Changing an antibody Fv against a Cytophagia DUF6883 domain

The target, a DUF6883 domain-containing protein from Cytophagia: MSLLPFGEKAIVSLEKLTEYVLSETHEEGKNKARVFRNLLEITKEDACKLKEMIQTAVLVNEAKEGKIDRFGKRYSVDFEVKSPTNEVVTIRTGWIVRNDSPYPNFVTCFVLKN

The starting Fv, heavy (HC) and light (LC) variable domains: VH: QVQLVQSGAEMKKPGASVKVSCKASGYTSTTSFIHWVRQAPGQGLEWMGWINLELPLANYAQKFQDWVTMTRDTSINTAYMELRLRSDDTAVYYCARAPLRDGRLVIEDWGQGTLVTVSS VL: DIQMTQSPSFLSASVGDRVTITCRASQGVSNYLAWYQQKPGKAPKLLIYAASNLHRGVPSRFGGSGSGTEFTLTISSLQPEDFATYYCQQSLGVPPTFGPGTKVEIK

Structure prediction before any mutation:
Amino acid sequence: MSLLPFGEKAIVSLEKLTEYVLSETHEEGKNKARVFRNLLEITKEDACKLKEMIQTAVLVNEAKEGKIDRFGKRYSVDFEVKSPTNEVVTIRTGWIVRNDSPYPNFVTCFVLKN
Amino acid sequence: QVQLVQSGAEMKKPGASVKVSCKASGYTSTTSFIHWVRQAPGQGLEWMGWINLELPLANYAQKFQDWVTMTRDTSINTAYMELRLRSDDTAVYYCARAPLRDGRLVIEDWGQGTLVTVSS
Amino acid sequence: DIQMTQSPSFLSASVGDRVTITCRASQGVSNYLAWYQQKPGKAPKLLIYAASNLHRGVPSRFGGSGSGTEFTLTISSLQPEDFATYYCQQSLGVPPTFGPGTKVEIK
Repeated sequence: MSLLPFGEKAIVSLEKLTEYVLSETHEEGKNKARVFRNLLEITKEDACKLKEMIQTAVLVNEAKEGKIDRFGKRYSVDFEVKSPTNEVVTIRTGWIVRNDSPYPNFVTCFVLKN
Repeated sequence: QVQLVQSGAEMKKPGASVKVSCKASGYTSTTSFIHWVRQAPGQGLEWMGWINLELPLANYAQKFQDWVTMTRDTSINTAYMELRLRSDDTAVYYCARAPLRDGRLVIEDWGQGTLVTVSS
Repeated sequence: DIQMTQSPSFLSASVGDRVTITCRASQGVSNYLAWYQQKPGKAPKLLIYAASNLHRGVPSRFGGSGSGTEFTLTISSLQPEDFATYYCQQSLGVPPTFGPGTKVEIK
């Protein structure tokens, strides 16, 4: 297994983090956002930090290939984070490399509860 | 110029813990990782894991995941590695900094090493 | 894990000799390959990164080449201060892994 293709060019939309991933009022994302707050003390105000973490993490963590469909090829990158209580928590990030571009586009991320 | 200064040599018994410090001086960025690498006497280099000094990111080699705790104190740019020792853990423990270069994490600066001797 | 091998394990050479050390990866690592020099009692020092790029301050007699699964470190004219152990390391795979080392001794 290898790193995310062109991971050094990965762009994570700050708006997607503030308005979806970390939004505790978003209909589809609120439960994921609550887990970020509860386990990692990461809220909307930390969106810049989370973006930095994700863009850094893809440089050093294995990418797993997902499905290929008419939109492109999907990847996931999991990375470990030290919680405020110094426990290891895993975040999963989802990516798509669209058919018309070699660069990975950030889709979503969430904390893995196991 | 970045310098990494490690705590001094330790002599311990099996079952004790050791906590090695690694203070970074000079420029530090969020893309810099502090790696921990050990070298048993007469042996090669064994990667143990890394921790980032500014972001709450860490990764452990699977072999060490239950025996090693890596922590950091960002206010003094110091990384720590704590190991629960067994009789075969005698080694020099290095910290090393890996800045980002052309999209690559390259281990560039090494601490002087900390000899941990485990005697029965 | 990506296994790294080196050959030879040791070699004896004279000052002025051309020395070549080979490193092989169990899977392709593109050019995510670094070389380190270590003298007894000292920490390793970075020589080469990205397979062929000379780290700042490293003498031009050191060179690196290769990509994928096979890499070489060359010392074009061995100097007295070059007697050391040399390690390769890949950083494309997770975890990063080191080769077992090549010891260069004075003949």

Numbering is sequential along each chain, with no antibody scheme applied. All structures and binding effects here are computed, and would take experiments to confirm.

The site covers a target helix carrying K49, E52, M53, T56, L59 and V60, the strand from F79 to K82, and loop residues L3 and N61. At the start, CDR-H2 lies against helix and strand, HC F33, W50, L100 and L105 gather around target L59 and V60, and CDR-L3 reaches the loops. Each candidate is compared with the parent, meaning the best design so far.

Candidate 1. HC L55->M + LC V29->I. HC L55 rests on target K49, E52, M53 and T56, while LC V29 has no stable contact. Predicted affinity is sharply decreased relative to the parent, and no reliable bound structure emerges. The longer, more flexible methionine may fit the helix less snugly than leucine, though the LC change could also be responsible.

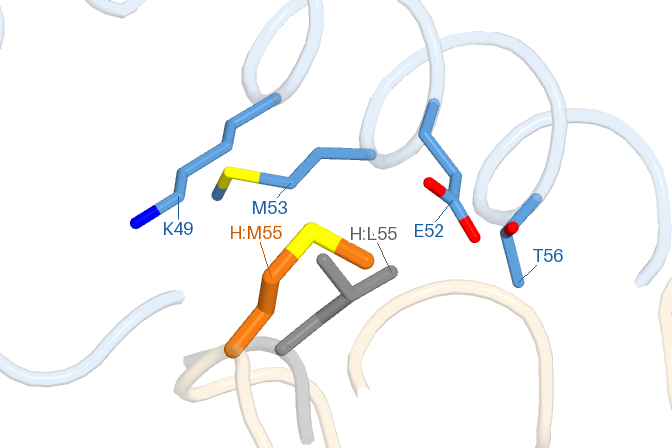
HC L55->M beside target K49, E52, M53 and T56, with the old side chain gray, the new one orange and target residues blue. Dashes in these pictures mark polar contacts in a single prediction; some don't hold up in repeat predictions, and the text doesn't count them.

Candidate 2. HC P56->D + HC L57->Y + LC V94->Y. HC P56 touches target M53 and V81 and shares a backbone hydrogen bond with target K82. HC L57 sits on target M53, T56 and F79, and LC V94 on target N61 and E62. The set is expected to lower affinity greatly, and the binder's placement becomes uncertain. Plausibly, swapping a rigid proline for a charge and enlarging its neighbor spoils the fit to a largely nonpolar patch.

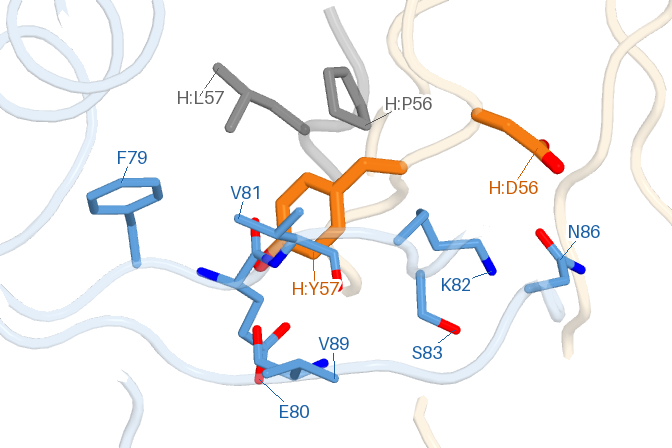
HC L57->Y and P56->D, overlaid on the parent's pose, near target F79, E80, V81 and K82.

Candidate 3. LC L92->Y + LC V94->Y. LC L92 contacts target L3, and LC V94 contacts target N61 and E62. Introduce the pair and what you get is a predicted improvement in binding. Both tyrosines lie against target M1, LC Y92 hydrogen-bonds to its backbone, and HC R104 picks up target L3. The broad rings probably give the target's N-terminus a surface to settle on, though I can't divide the credit. This becomes the parent, which also points suspicion in candidate 2 toward the HC changes.

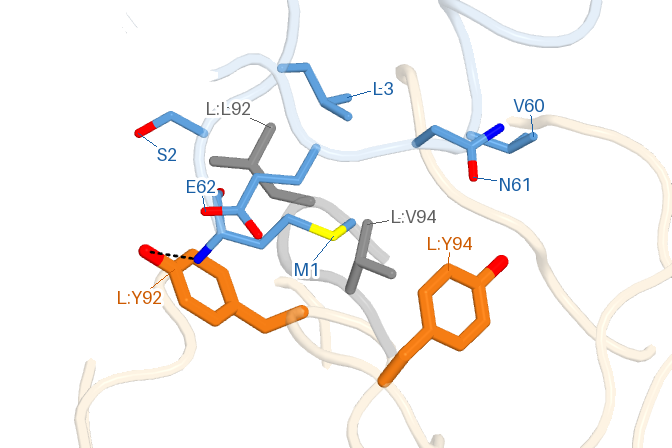
LC L92->Y and V94->Y with target M1, S2, L3, V60, N61 and E62.

Candidate 4. HC A58->K + HC N59->R + LC Y92->I. HC A58 touches target K82, HC N59 only grazes target N61 and E80, and LC Y92 has its packing and hydrogen bond with target M1. Binding-wise, the variant is predicted to be badly impaired, with no dependable pose. Two new positive charges near target K82 may be repelled despite the nearby E80, and isoleucine removes the ring beside target M1.

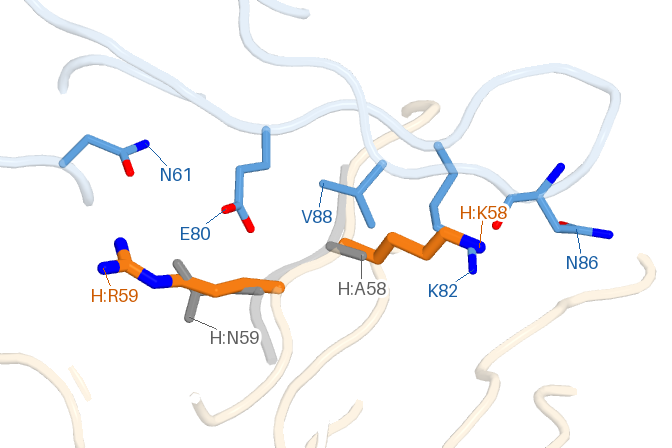
HC N59->R and A58->K, overlaid on the parent's pose, near target N61, E80 and K82.

Candidate 5. HC L57->Y + LC Y92->F. HC L57 spans target M53, T56 and F79, and LC Y92 engages target M1. It seems from the modelling that this variant binds far less strongly than the parent, and its position is unresolved. As in candidate 2, tyrosine may be too bulky for the space between helix and strand, but the missing LC hydroxyl is a competing explanation.

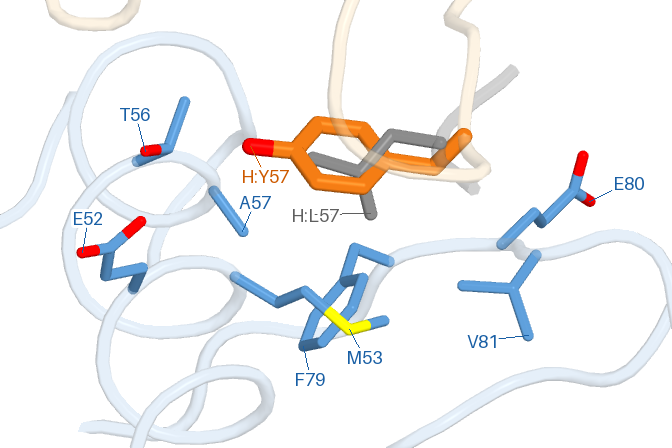
HC L57->Y among target M53, T56, A57, F79 and V81.

Candidate 6. HC T31->L + LC Y92->D + LC Y94->L. HC T31 just brushes target L59, and both LC tyrosines lean on target M1. Given these changes, computed binding drops steeply and no convincing complex forms. Losing both rings is the likeliest cause, since aspartate in particular offers a methionine little nonpolar surface.

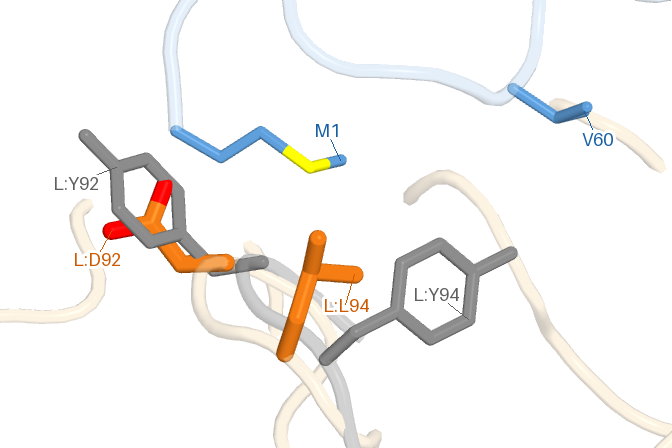
LC Y94->L and Y92->D, overlaid on the parent's pose, with target M1 and V60.

Candidate 7. HC T30->Y + HC E54->D + LC Y92->D. HC T30 touches and hydrogen-bonds to target E52, HC E54 has no lasting contact, and LC Y92 holds target M1. Modelled affinity is greatly decreased relative to the parent, without a trustworthy pose. Tyrosine probably cannot put its hydroxyl where the short threonine does, so contacts at two separate parts of the site may go together.

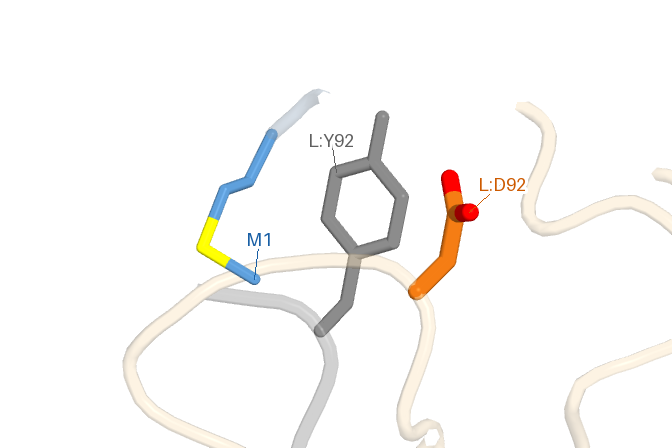
LC Y92->D next to target M1.

Candidate 8. HC L105->P + LC Y92->F. HC L105 sits against target V60, and LC Y92 against target M1. The pair is expected to lower affinity substantially, leaving the binding mode undefined. Proline shortens the side chain and constrains the CDR-H3 backbone, which could uncover target V60. LC F92 again comes with another interface change, so its own cost is unknown.

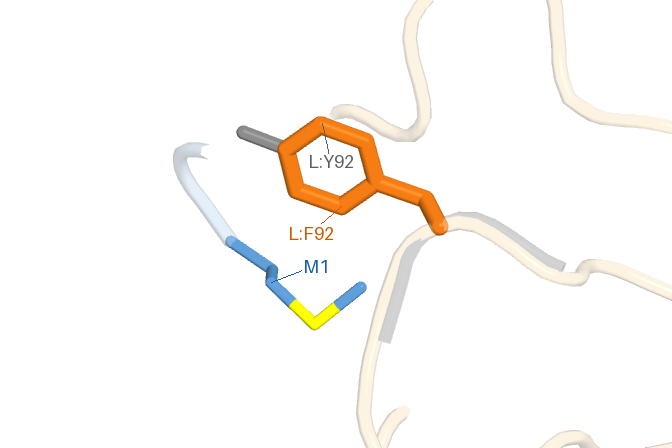
LC Y92->F, overlaid on the parent's pose, beside target M1.

Candidate 9. HC T31->G + HC E54->D. HC T31 makes only glancing contact with target L59, and HC E54 has no regular partner. Introduce these and the prediction is a steep decline in binding, with no settled pose. The contacts don't explain this, although altered CDR loop shapes are a possibility.

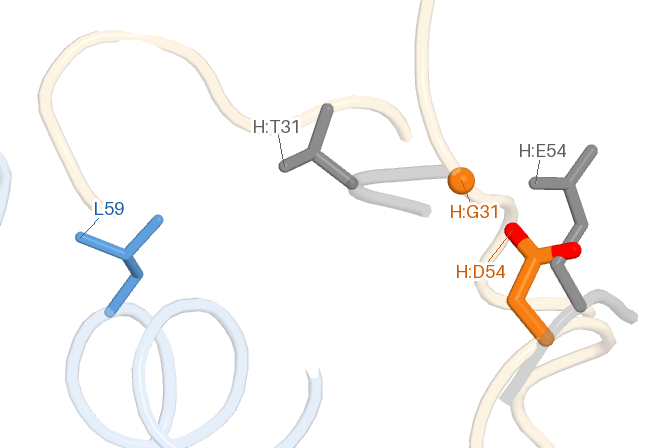
HC T31->G and E54->D, overlaid on the parent's pose, with target L59.

Candidate 10. HC T30->R + HC A58->S + HC R104->W. The old residues contact target E52, K82 and L3, respectively, with HC T30 supplying a hydrogen bond. Binding-wise, this one is computed to be severely impaired and cannot be placed reliably. Arginine near a glutamate and tryptophan near a leucine sound attractive, but either may be the wrong shape here, and serine makes HC position 58 more polar.

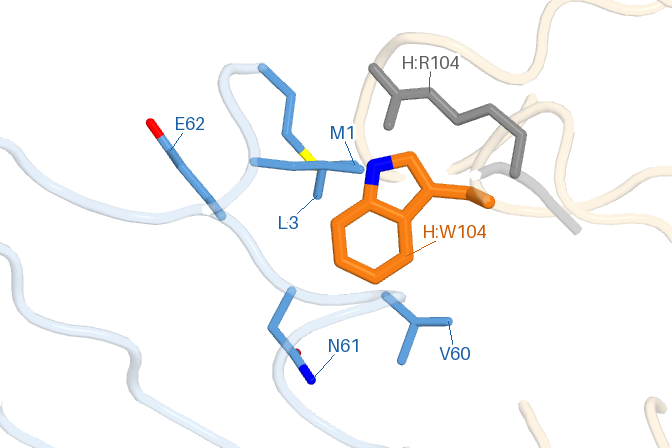
HC R104->W, overlaid on the parent's pose, near target M1, L3 and V60.

Candidate 11. HC F33->N + HC L100->G + HC L105->S. HC F33 covers target T56 and V60, HC L100 meets target L59, and HC L105 meets target V60. The variant seems, by prediction, to bind much less strongly than the parent, and no clear pose remains. Three hydrophobic side chains become polar or vanish, which likely strips the cover from the helix's nonpolar end.

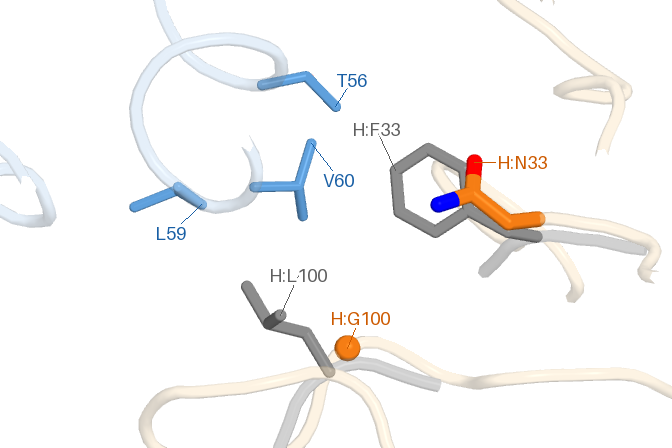
HC L100->G and F33->N, overlaid on the parent's pose, with target T56, L59 and V60.

Candidate 12. HC T28->I + HC A58->L + LC G93->K. HC T28 has no consistent contact, HC A58 touches target K82, and LC G93 skims target M1. With these changes, predicted binding rises. HC L58 lies along target E80, V81 and K82 and forms a backbone hydrogen bond with E80. HC I28 still has no steady partner, LC K93 only skims target M1 and E62, and HC R104 lets go of target L3. Leucine is my best guess for the gain, since its uncharged bulk can cover the strand in a way that the earlier lysine and serine may not, but it is never tested alone. All three changes go into the new parent.

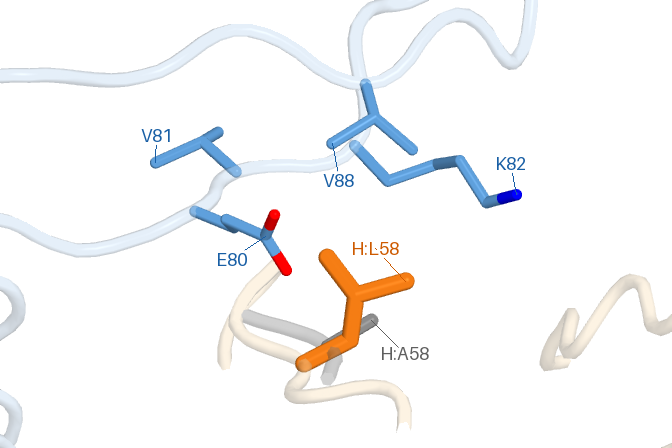
HC A58->L along target E80, V81, K82 and V88.

Candidate 13. HC T30->D + HC L57->S + LC Y94->R. In this parent, HC T30 lightly touches target E52 and T56, and HC L57 rests on target M53, T56 and F79. LC Y94 contacts target M1 and V60 and hydrogen-bonds to the V60 backbone. Computed affinity is markedly decreased relative to the parent, with no credible pose. Aspartate may repel target E52, and serine probably underfills the space that tyrosine seemed to crowd.

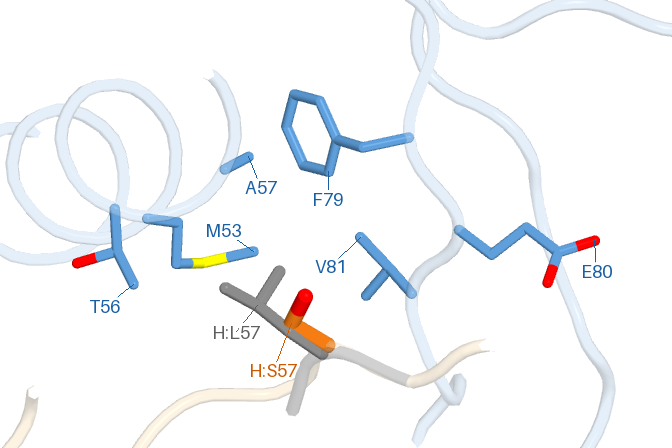
HC L57->S, overlaid on the parent's pose, among target M53, T56, F79 and V81.

Candidate 14. HC L55->F + LC Y92->L + LC K93->G. HC L55 lies on target E52, M53 and T56, LC Y92 shares a backbone hydrogen bond with target M1, and LC K93 grazes target M1 and E62. The set is expected to lower affinity by a wide margin, and the docking becomes uncertain. Phenylalanine, like methionine, may not match leucine's fit on the helix, though two LC positions also revert to their starting residues.

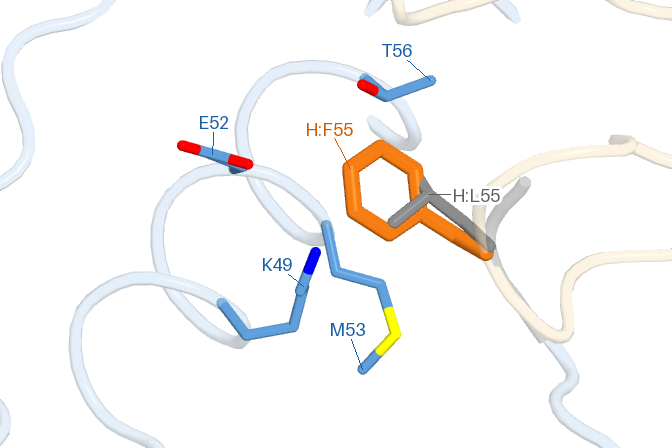
HC L55->F facing target K49, E52, M53 and T56.

Candidate 15. HC E54->K + HC P99->G + LC Y94->R. Neither HC residue has a steady contact, while LC Y94 touches target M1 and V60 and bonds to the V60 backbone. Introduce all three and you get essentially no shift in predicted binding. The new HC residues also lack steady contacts, but LC R94 hydrogen-bonds to target N61 and forms a salt bridge with target E80. HC L105 gains target L59, LC Y32 gains target L3, and LC Y92 gains target S2. Meanwhile, HC L58 loses its packing with target E80, HC Y60 its hydrogen bond to target K82, and HC L100 its contact with target L59. The trades apparently cancel, so the parent stays. Arginine's tolerance here suggests that the HC changes drive the loss in candidate 13.

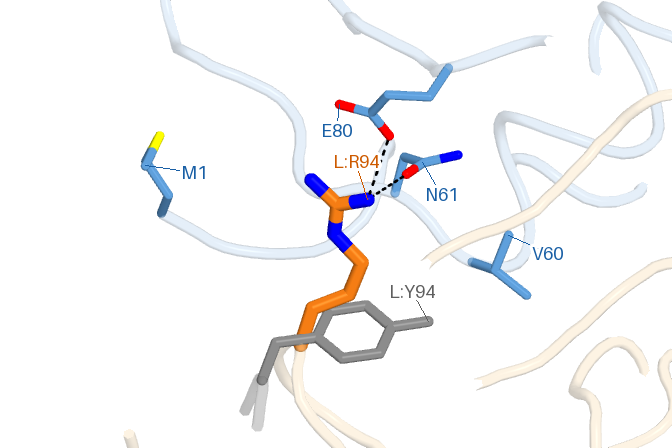
LC Y94->R with target M1, V60, N61 and E80.

Candidate 16. HC T31->K + LC L33->V + LC H55->Y. None of the three old residues has a steady target contact in this parent. Binding-wise, the variant is predicted to be improved, and all three changes are kept. HC K31 now rests on target L59, while both LC positions remain without stable contacts. Lysine's long hydrocarbon stem may reach the leucine while leaving its charge in solvent, which the leucine and glycine tried earlier could not mimic. Indirect help from the LC changes is also possible.

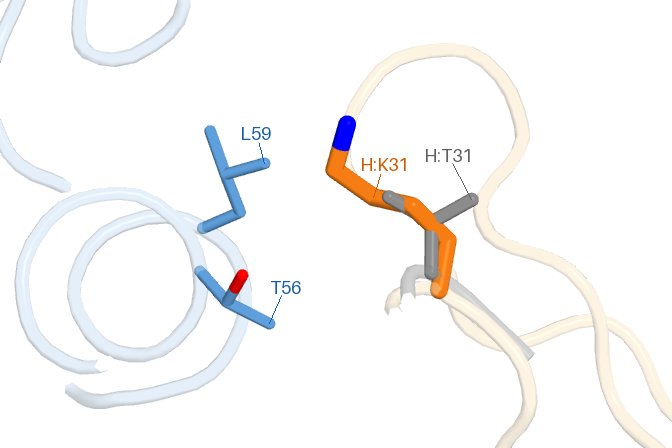
HC T31->K beside target T56 and L59.

Candidate 16 is the best design overall, with a confidently modelled interface and predicted binding far better than the start. It carries HC T28->I + T31->K + A58->L and LC L33->V + H55->Y + L92->Y + G93->K + V94->Y.

Its sequence: VH: QVQLVQSGAEMKKPGASVKVSCKASGYISTKSFIHWVRQAPGQGLEWMGWINLELPLLNYAQKFQDWVTMTRDTSINTAYMELRLRSDDTAVYYCARAPLRDGRLVIEDWGQGTLVTVSS VL: DIQMTQSPSFLSASVGDRVTITCRASQGVSNYVAWYQQKPGKAPKLLIYAASNLYRGVPSRFGGSGSGTEFTLTISSLQPEDFATYYCQQSYKYPPTFGPGTKVEIK

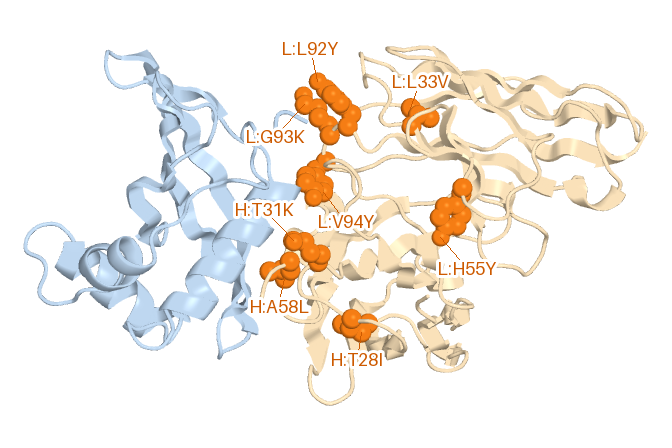
The whole final complex, with the target pale blue, the binder pale orange and side chains that differ from the start as orange spheres.

So what does this target want? The predictions favor a hydrophobic CDR-H2, with HC L55, P56 and L57 around target M53 and HC L58 along the strand. Hydrogen bonds secure that strand, from the HC P56 and L58 backbones to target K82 and E80, and from framework HC Y60 and M70 to target K82. Target L59 and V60 are best covered by large nonpolar side chains, here HC F33, W50, L100 and L105, with HC K31 alongside and the small, polar HC T30 bonding to target E52. Near target M1, the predictions favor tyrosines at LC 92 and 94, although arginine at 94 can be accommodated through different contacts.

They disfavor resizing HC L55 or L57, putting charge into HC 56 to 59, trimming the hydrophobic cover on target V60, and replacing HC T30 or LC Y92. Every candidate combines several changes, so the evidence is firmer for these patches than for any single residue.